# Reading an antibody interface with ribosome-binding factor A

An arginine projects from a helix of our target, ribosome-binding factor A from Ruthia magnifica subsp. Calyptogena magnifica, offering a charged tip and a long hydrocarbon stem. What should an antibody Fv place around it?

Target sequence: MLEQTSYRVERISELIRRELTLLLKTTTKDPRLSGVMITDVLASRDLSSAKVFYTVTKEDRTVVEPILSKASGFFRSRLSKTLDLRHTPALGFIFDSASNTGARIEQLLSKL

Starting Fv: VH: EVTLKESGPALVKPTQTLTLTCTFSGFSLTTFGYGVGWIRQPPGKALEWLANIKESGKKYYNPSLKNRLTISKDTSKNQVVLTMTNMDPVDTATYYCARLDGKILDVWGQGTMVTVSS VL: DIQMTQSPSSLSASVGDRVTITCLASEDIGAYLAWYQQKPGKAPKLLIYAADELKSGVPSRFSGSGSGTDYTLTISSLQPEDFATYYCQQSYDNPWTFGGGTKVEIK

This is the structural model for those sequences.
Amino acid sequence: MLEQTSYRVERISELIRRELTLLLKTTTKDPRLSGVMITDVLASRDLSSAKVFYTVTKEDRTVVEPILSKASGFFRSRLSKTLDLRHTPALGFIFDSASNTGARIEQLLSKL
Amino acid sequence: EVTLKESGPALVKPTQTLTLTCTFSGFSLTTFGYGVGWIRQPPGKALEWLANIKESGKKYYNPSLKNRLTISKDTSKNQVVLTMTNMDPVDTATYYCARLDGKILDVWGQGTMVTVSS
Amino acid sequence: DIQMTQSPSSLSASVGDRVTITCLASEDIGAYLAWYQQKPGKAPKLLIYAADELKSGVPSRFSGSGSGTDYTLTISSLQPEDFATYYCQQSYDNPWTFGGGTKVEIK
């Protein structure tokens, strides 16, 4: 099967990751977010929600998490405008506790 | 491996309609976020974007050429077709198609040179 | 329409030099910017997207930076195969537009 619901979900997850990464680089004005990296996005099968995994390089996650949560509506609105989705998933930001483990390391290596 | 190839006439007379076909492999227009864009380059000049079509069927045209361009797709044949009406010698250019991945033109065809002259 | 102004229009440099090409957008394009390399008689080749993301397979001597209206392509150590014309392109708004190009010649 070349085109299934799970492949569509994976594509949407990747495009969300790309757009959130761009938004963190350019349109957020909060300097405390400058060290945030999106490590993965996992959209739900029905596309009602997406788990957004992140890590931090500057601020502690306890500083970053409330800021990301409060900005989730802004991010969702921007995703709605830039992606051709009928429904944009609600975003849940999850700190990537595996940031020093093989899963995070493998993801970072995929960028090489 | 993703490849795209442009086909169509090398010579077109002024006022005629140009029809170009992009035939591609290694991806499908059933995949969310994929599409095909058309770009042209007059000899020795810069690139000019013409049109995009997304897998959803959504179409985008350069406003300066909108009344002359039509883009369409045949997903089952892995083809995208561009038509451009009322050709003029200033439209002489190499025409490229490229894969659109989100907003990224990441793989380009080799291009096809179209000359418009009497 | 968003105008993309590249500078310089041409440059000459020696192998090993650090080369910097700039691209100025007429308005904020939110890092929706790509860089292409084009050699004579060939199709453009994507080098960088999203202002600073290197396409897979592109040598690490290429890098991009910038935000808002000001963007830069850097070649950290110029190689003979880098003789080409480079184009920036914005994908923020319709129509998508390209810069006028920068021709890089090797001394």

Every structure and outcome here comes from computation, with no laboratory measurement behind it. Numbering runs sequentially along each chain, and residues without a heavy-chain or light-chain label belong to the target.

Our arginine is R11. Initially, heavy-chain T31 and Y34 lie against it, heavy-chain D101 pairs with it and R18, and heavy-chain F32 rests among R8, I12, L15 and L85. The light chain covers E19, L22, K25 and T26. Each mutant is compared with the baseline, the best design so far.

## Heavy-chain Y34W, light-chain G30E

What is the binding outcome of these mutations?

Prediction: An improvement. Heavy-chain W34 lies against R11 as the tyrosine does, and the heavy-chain G33 backbone gains a hydrogen bond to R11. Light-chain E30 forms a salt bridge with R78, where glycine only grazes L22 and T26. Either mutation could be responsible, and both enter the baseline.

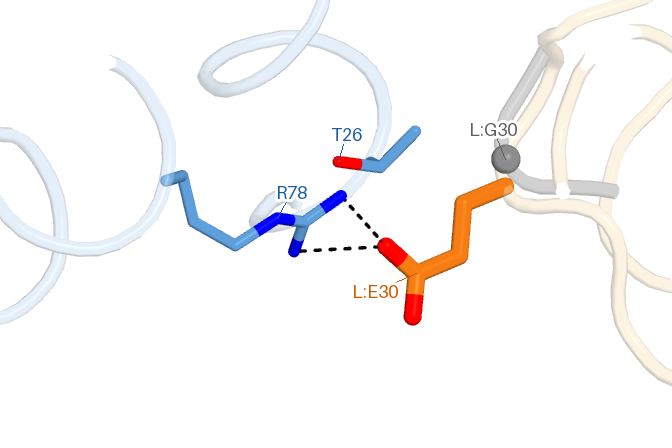
Light-chain G30E near T26 and R78, with the old residue gray, the new one orange and target residues blue. The close-ups each come from a single predicted structure, whose polar contacts are dashed; the description keeps to bonds found in a majority of the models.

## Light-chain E30Y and K55Q

How would this pair change the interaction with the target?

Prediction: It would weaken it greatly. The mutant cannot be placed reliably. Light-chain K55 has no stable contact to lose, so suspicion falls on removing the charge that pairs with R78.

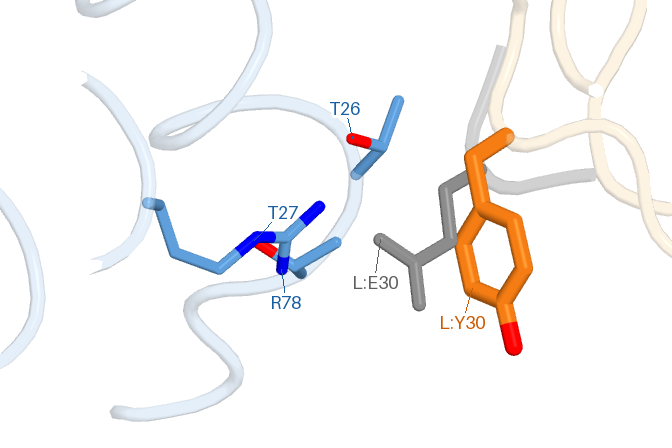
Light-chain E30Y with T26, T27 and R78.

## Heavy-chain F32W and D101Q, light-chain E30H

How would binding shift if the antibody took on these mutations?

Prediction: It would likely weaken sharply. No trustworthy pose emerges. The acids that pair with R11, R18 and R78 are gone, and a larger ring must fit beside I12 and L85. We cannot separate these possible costs.

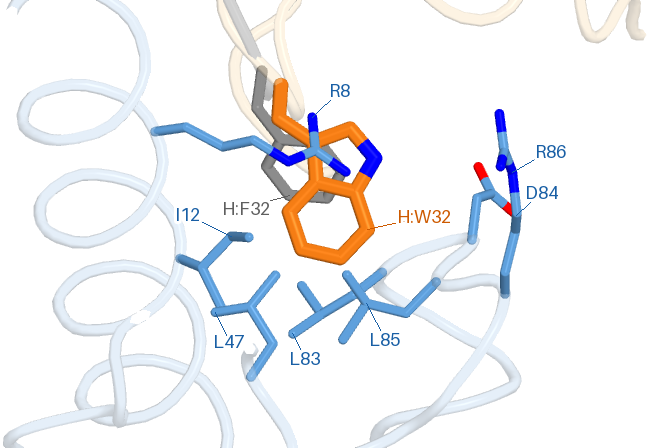
Heavy-chain F32W, laid onto the baseline pose, near I12, L83 and L85.

## Heavy-chain G102D, light-chain D52E

Does this pair compromise binding relative to the baseline?

Prediction: No, it improves it. In CDR-H3, heavy-chain D102 settles against L15, which glycine only brushes, despite approaching the like-charged E19. Heavy-chain K103 gains a hydrogen bond to the T82 backbone. The longer light-chain E52 keeps the K25 salt bridge and adds packing there. Both mutations carry forward.

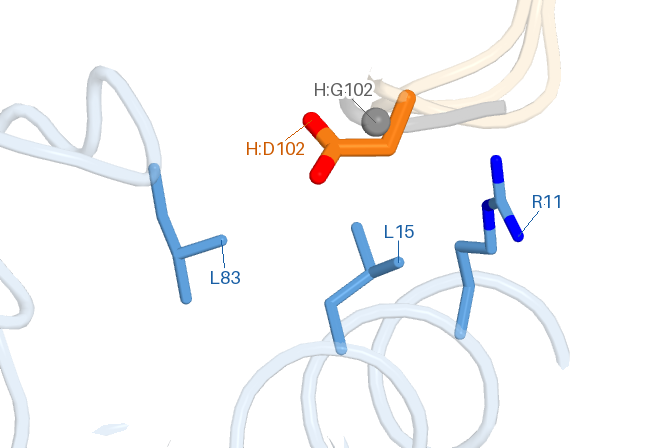
Heavy-chain G102D with R11, L15 and L83.

## Heavy-chain G33N and D101Y

What do these mutations mean for binding?

Prediction: A large reduction. The modelled placement becomes uncertain. Tyrosine cannot replace the salt bridges to R11 and R18, and asparagine may disturb the backbone that hydrogen-bonds to R11.

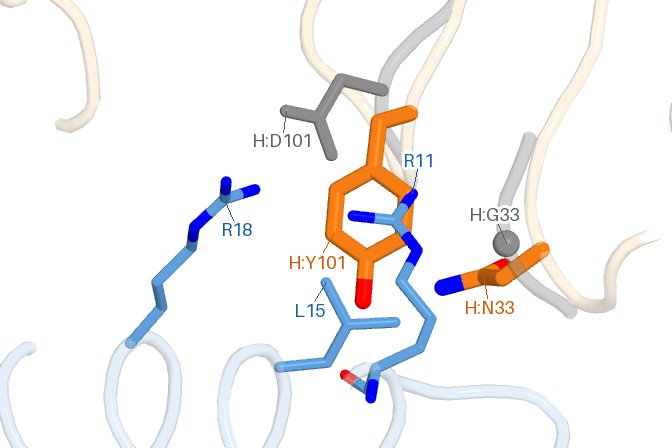
Heavy-chain D101Y and G33N, superimposed on the baseline pose, with R11, L15 and R18.

## Heavy-chain F32Y, G33Q and W34E

How would rewriting this stretch of CDR-H1 change the interaction?

Prediction: It would weaken it. Heavy-chain Y32 and Q33 add hydrogen bonds to the target backbone around L83, but heavy-chain E34 scarcely reaches R11. Losing tryptophan's broad face may outweigh the additions.

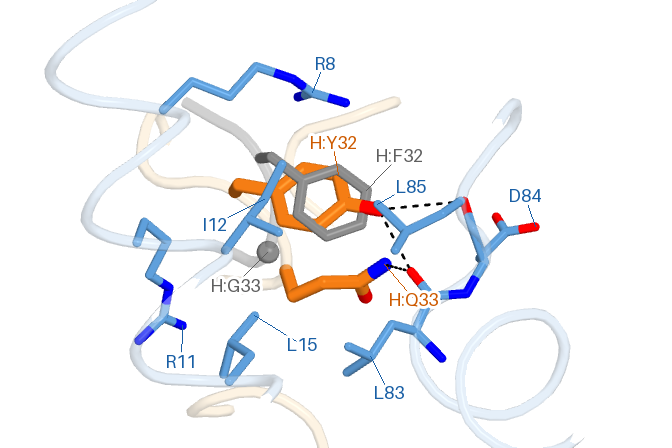
Heavy-chain F32Y and G33Q with R11, L15, L83 and D84.

## Heavy-chain W34L and Y60F, light-chain E30A

How would binding shift with these mutations?

Prediction: It would likely weaken. Heavy-chain L34 still meets R11, and heavy-chain F60 gives up only a glancing touch on D84. Light-chain A30 loses T27 packing and the R78 salt bridge, plausibly the greater cost.

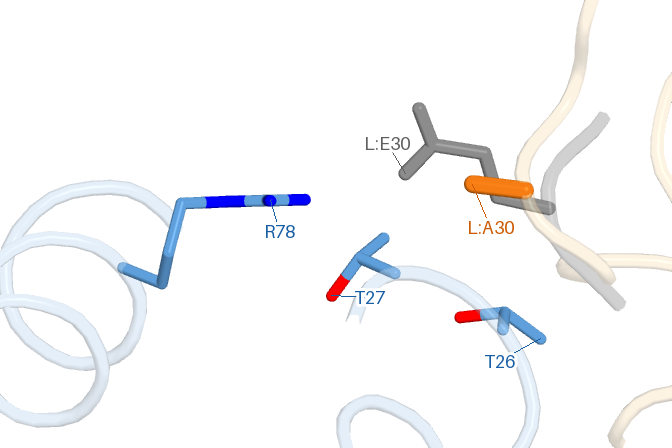
Light-chain E30A with T26, T27 and R78.

## Heavy-chain G33Q, D102Q and I104D

Does this combination compromise binding?

Prediction: Yes, it does. The glutamines add packing on L83 and hydrogen bonds to the target backbone. However, heavy-chain K103 loses its bond to T82, and heavy-chain D104 finds no lasting partner. Added contacts evidently guarantee nothing.

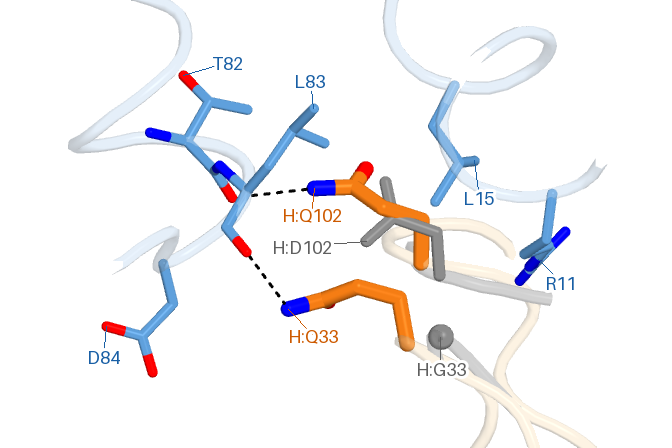
Heavy-chain D102Q and G33Q with L15, T82 and L83.

## Heavy-chain T31E and D101E, light-chain E30T

What is the binding outcome for this mutant?

Prediction: A large reduction. No dependable pose remains. Threonine removes the charge facing R78, while both glutamates replace residues touching R11. Heavy-chain D101E preserves charge, so length may matter there, but this mutant cannot establish that.

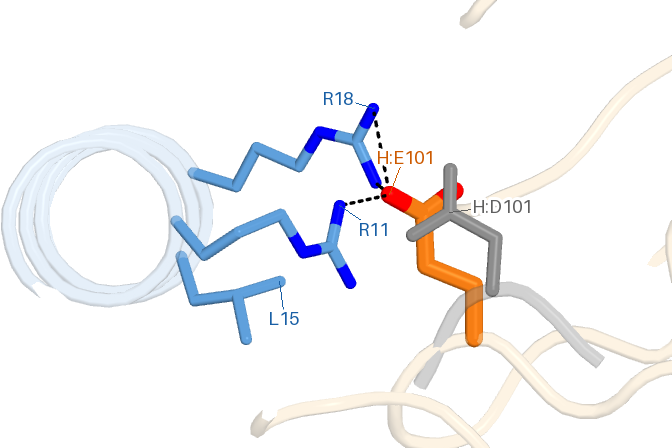
Heavy-chain D101E with R11, L15 and R18.

## Heavy-chain F32I and D102W, light-chain A51Y

How would these mutations alter the interaction?

Prediction: They would weaken it. Heavy-chain I32 keeps phenylalanine's partners, heavy-chain W102 spreads from L15 to L22, and light-chain Y51 skims K25. Meanwhile heavy-chain K103 releases T82 and light-chain E52 loses its K25 packing, which may explain the decline.

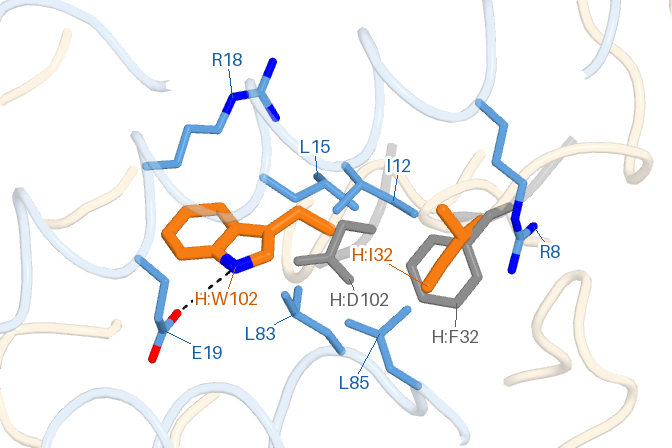
Heavy-chain F32I and D102W with I12, L15, R18 and E19.

## Heavy-chain D102V and I104E

Which way would binding move with this pair?

Prediction: It would likely weaken. Valine suits L15 and L83, and glutamate turns a faint touch on R18 into a salt bridge. Yet the bond from heavy-chain K103 to T82 disappears again. Perhaps the aspartate supports a loop shape that permits it.

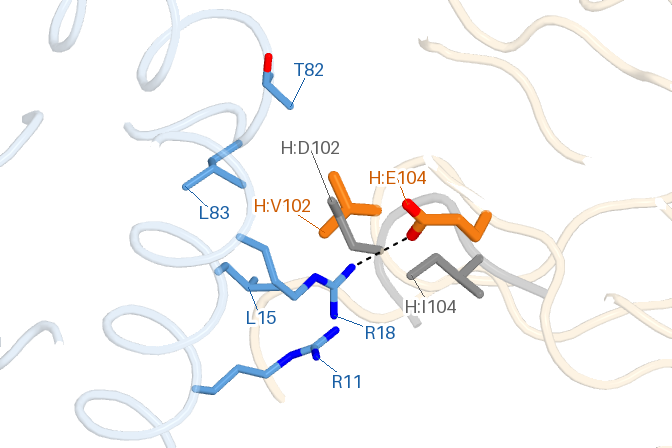
Heavy-chain D102V and I104E with L15, R18 and L83.

## Heavy-chain F32Y and K58G

Do these mutations compromise binding relative to the baseline?

Prediction: Yes, they do. Tyrosine retains the hydrophobic contacts and bonds to the L83 backbone, while glycine removes only a marginal D84 contact. The contacts do not readily explain this result.

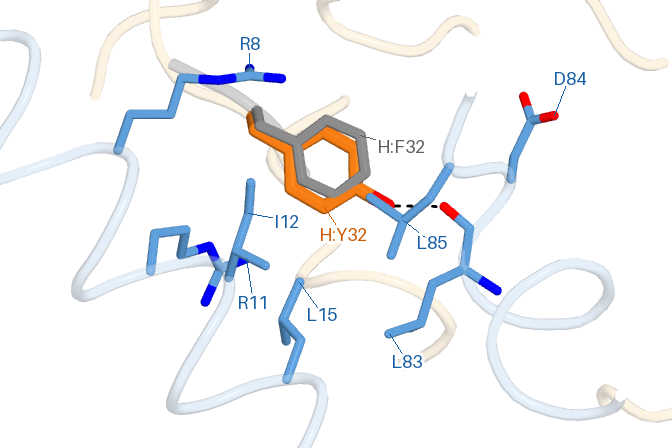
Heavy-chain F32Y with I12, L15, L83 and L85.

## Heavy-chain K54Y, light-chain S56W

What outcome follows from this pair?

Prediction: A reduction in binding. Light-chain position 56 has no stable contact before or after. The likelier cause lies in CDR-H2, where tyrosine forfeits lysine's salt bridge with D84.

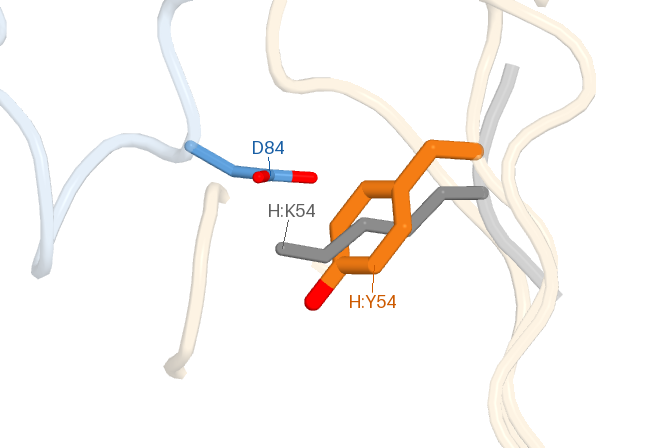
Heavy-chain K54Y with D84.

## Heavy-chain F32Y and W34Y

How would these tyrosines change the interaction?

Prediction: They would weaken it. Heavy-chain Y32 again bonds to L83 and heavy-chain Y34 still meets R11, but heavy-chain G33 loses its hydrogen bond to R11. Tryptophan may help position that backbone.

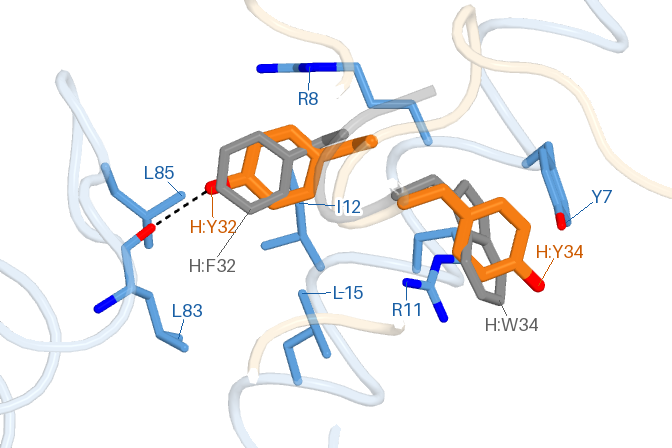
Heavy-chain F32Y and W34Y with R8, R11 and L83.

## Heavy-chain K58R, light-chain Y32R and D93S

How would binding shift if the antibody adopted this set?

Prediction: It would probably strengthen. Heavy-chain R58 forms a salt bridge with D84, which the lysine hardly reaches. Light-chain R32 turns a hydrogen bond with E19 into a salt bridge and keeps L22 packing, although R78 is close. Heavy-chain D102 no longer crowds E19, and light-chain position 93 remains unengaged. The new charge pairs plausibly help, and all three mutations join the baseline.

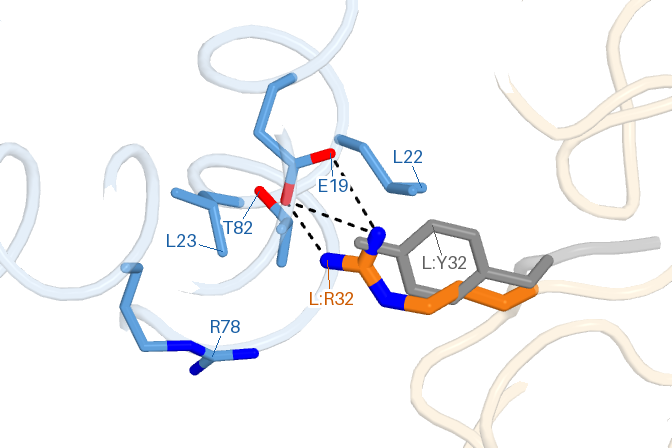
Light-chain Y32R with E19, L22 and R78.

## Heavy-chain G33D and D102G

Does moving an aspartate between loops compromise binding?

Prediction: Yes, it does. Heavy-chain D33 keeps the backbone bond to R11 and picks up L15. Heavy-chain G102 gives up L15, however, and heavy-chain K103 loses T82, consistent with aspartate supporting CDR-H3.

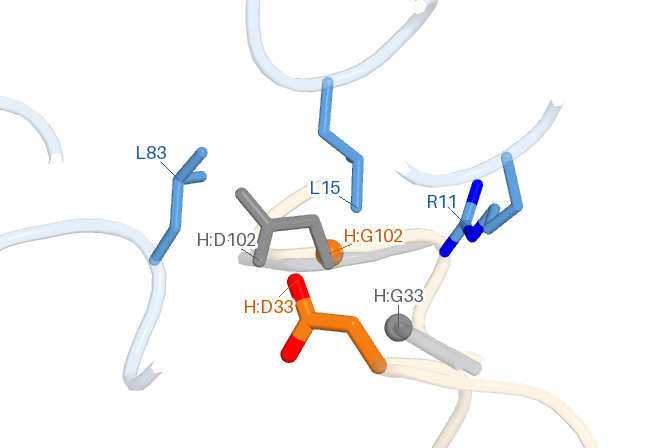
Heavy-chain G33D and D102G with R11, L15 and L83.

## Heavy-chain W34Y, light-chain R32Y and E52D

What is the binding outcome of restoring these starting residues?

Prediction: A reduction. The K25 salt bridge survives, but the E19 bridge reverts to a hydrogen bond. Heavy-chain G33 also loses R11, and light-chain E30 loses T27. Any of these could contribute.

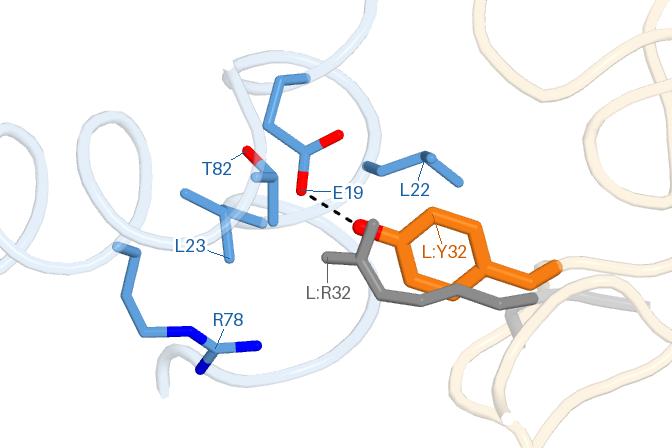
Light-chain R32Y with E19, L22 and R78.

## What does this target want?

The best design carries heavy-chain Y34W, K58R and G102D with light-chain G30E, Y32R, D52E and D93S. Its predicted binding is far better than the starting design's, and its interface is modelled with confidence.

Final Fv: VH: EVTLKESGPALVKPTQTLTLTCTFSGFSLTTFGWGVGWIRQPPGKALEWLANIKESGRKYYNPSLKNRLTISKDTSKNQVVLTMTNMDPVDTATYYCARLDDKILDVWGQGTMVTVSS VL: DIQMTQSPSSLSASVGDRVTITCLASEDIEARLAWYQQKPGKAPKLLIYAAEELKSGVPSRFSGSGSGTDYTLTISSLQPEDFATYYCQQSYSNPWTFGGGTKVEIK

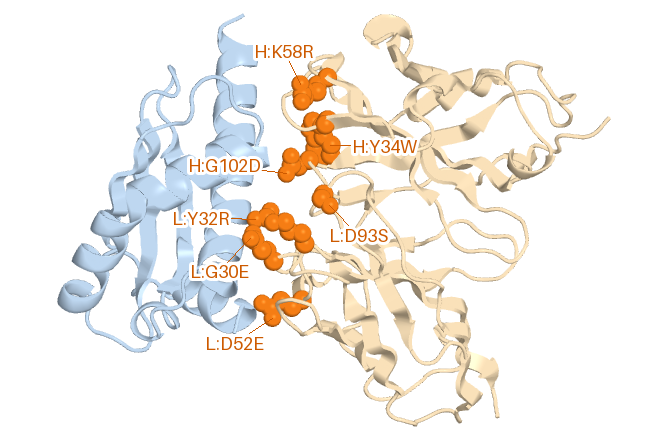
The final complex, with the target pale blue, the binder pale orange and side chains that differ from the start as orange spheres.

Because the mutations always come in groups, each preference is an inference. Around R11, the predictions favor tryptophan at heavy-chain 34, glycine at heavy-chain 33 and a short acid at heavy-chain 101 that also reaches R18. Heavy-chain F32 supplies a nonpolar ring for I12, L15 and L85, while heavy-chain D102 rests on L15 and may help heavy-chain K103 reach T82.

Farther out, they favor complementary charges: light-chain E30 for R78, light-chain E52 for K25, light-chain R32 for E19, and basic residues at heavy-chain 54 and 58 near D84, with the latter providing the final salt bridge.

They disfavor replacing heavy-chain D101 or light-chain E30, as every mutant without a reliable pose changes at least one. They also argue against trading heavy-chain F32, G33 or D102 for side chains that merely touch more of the target.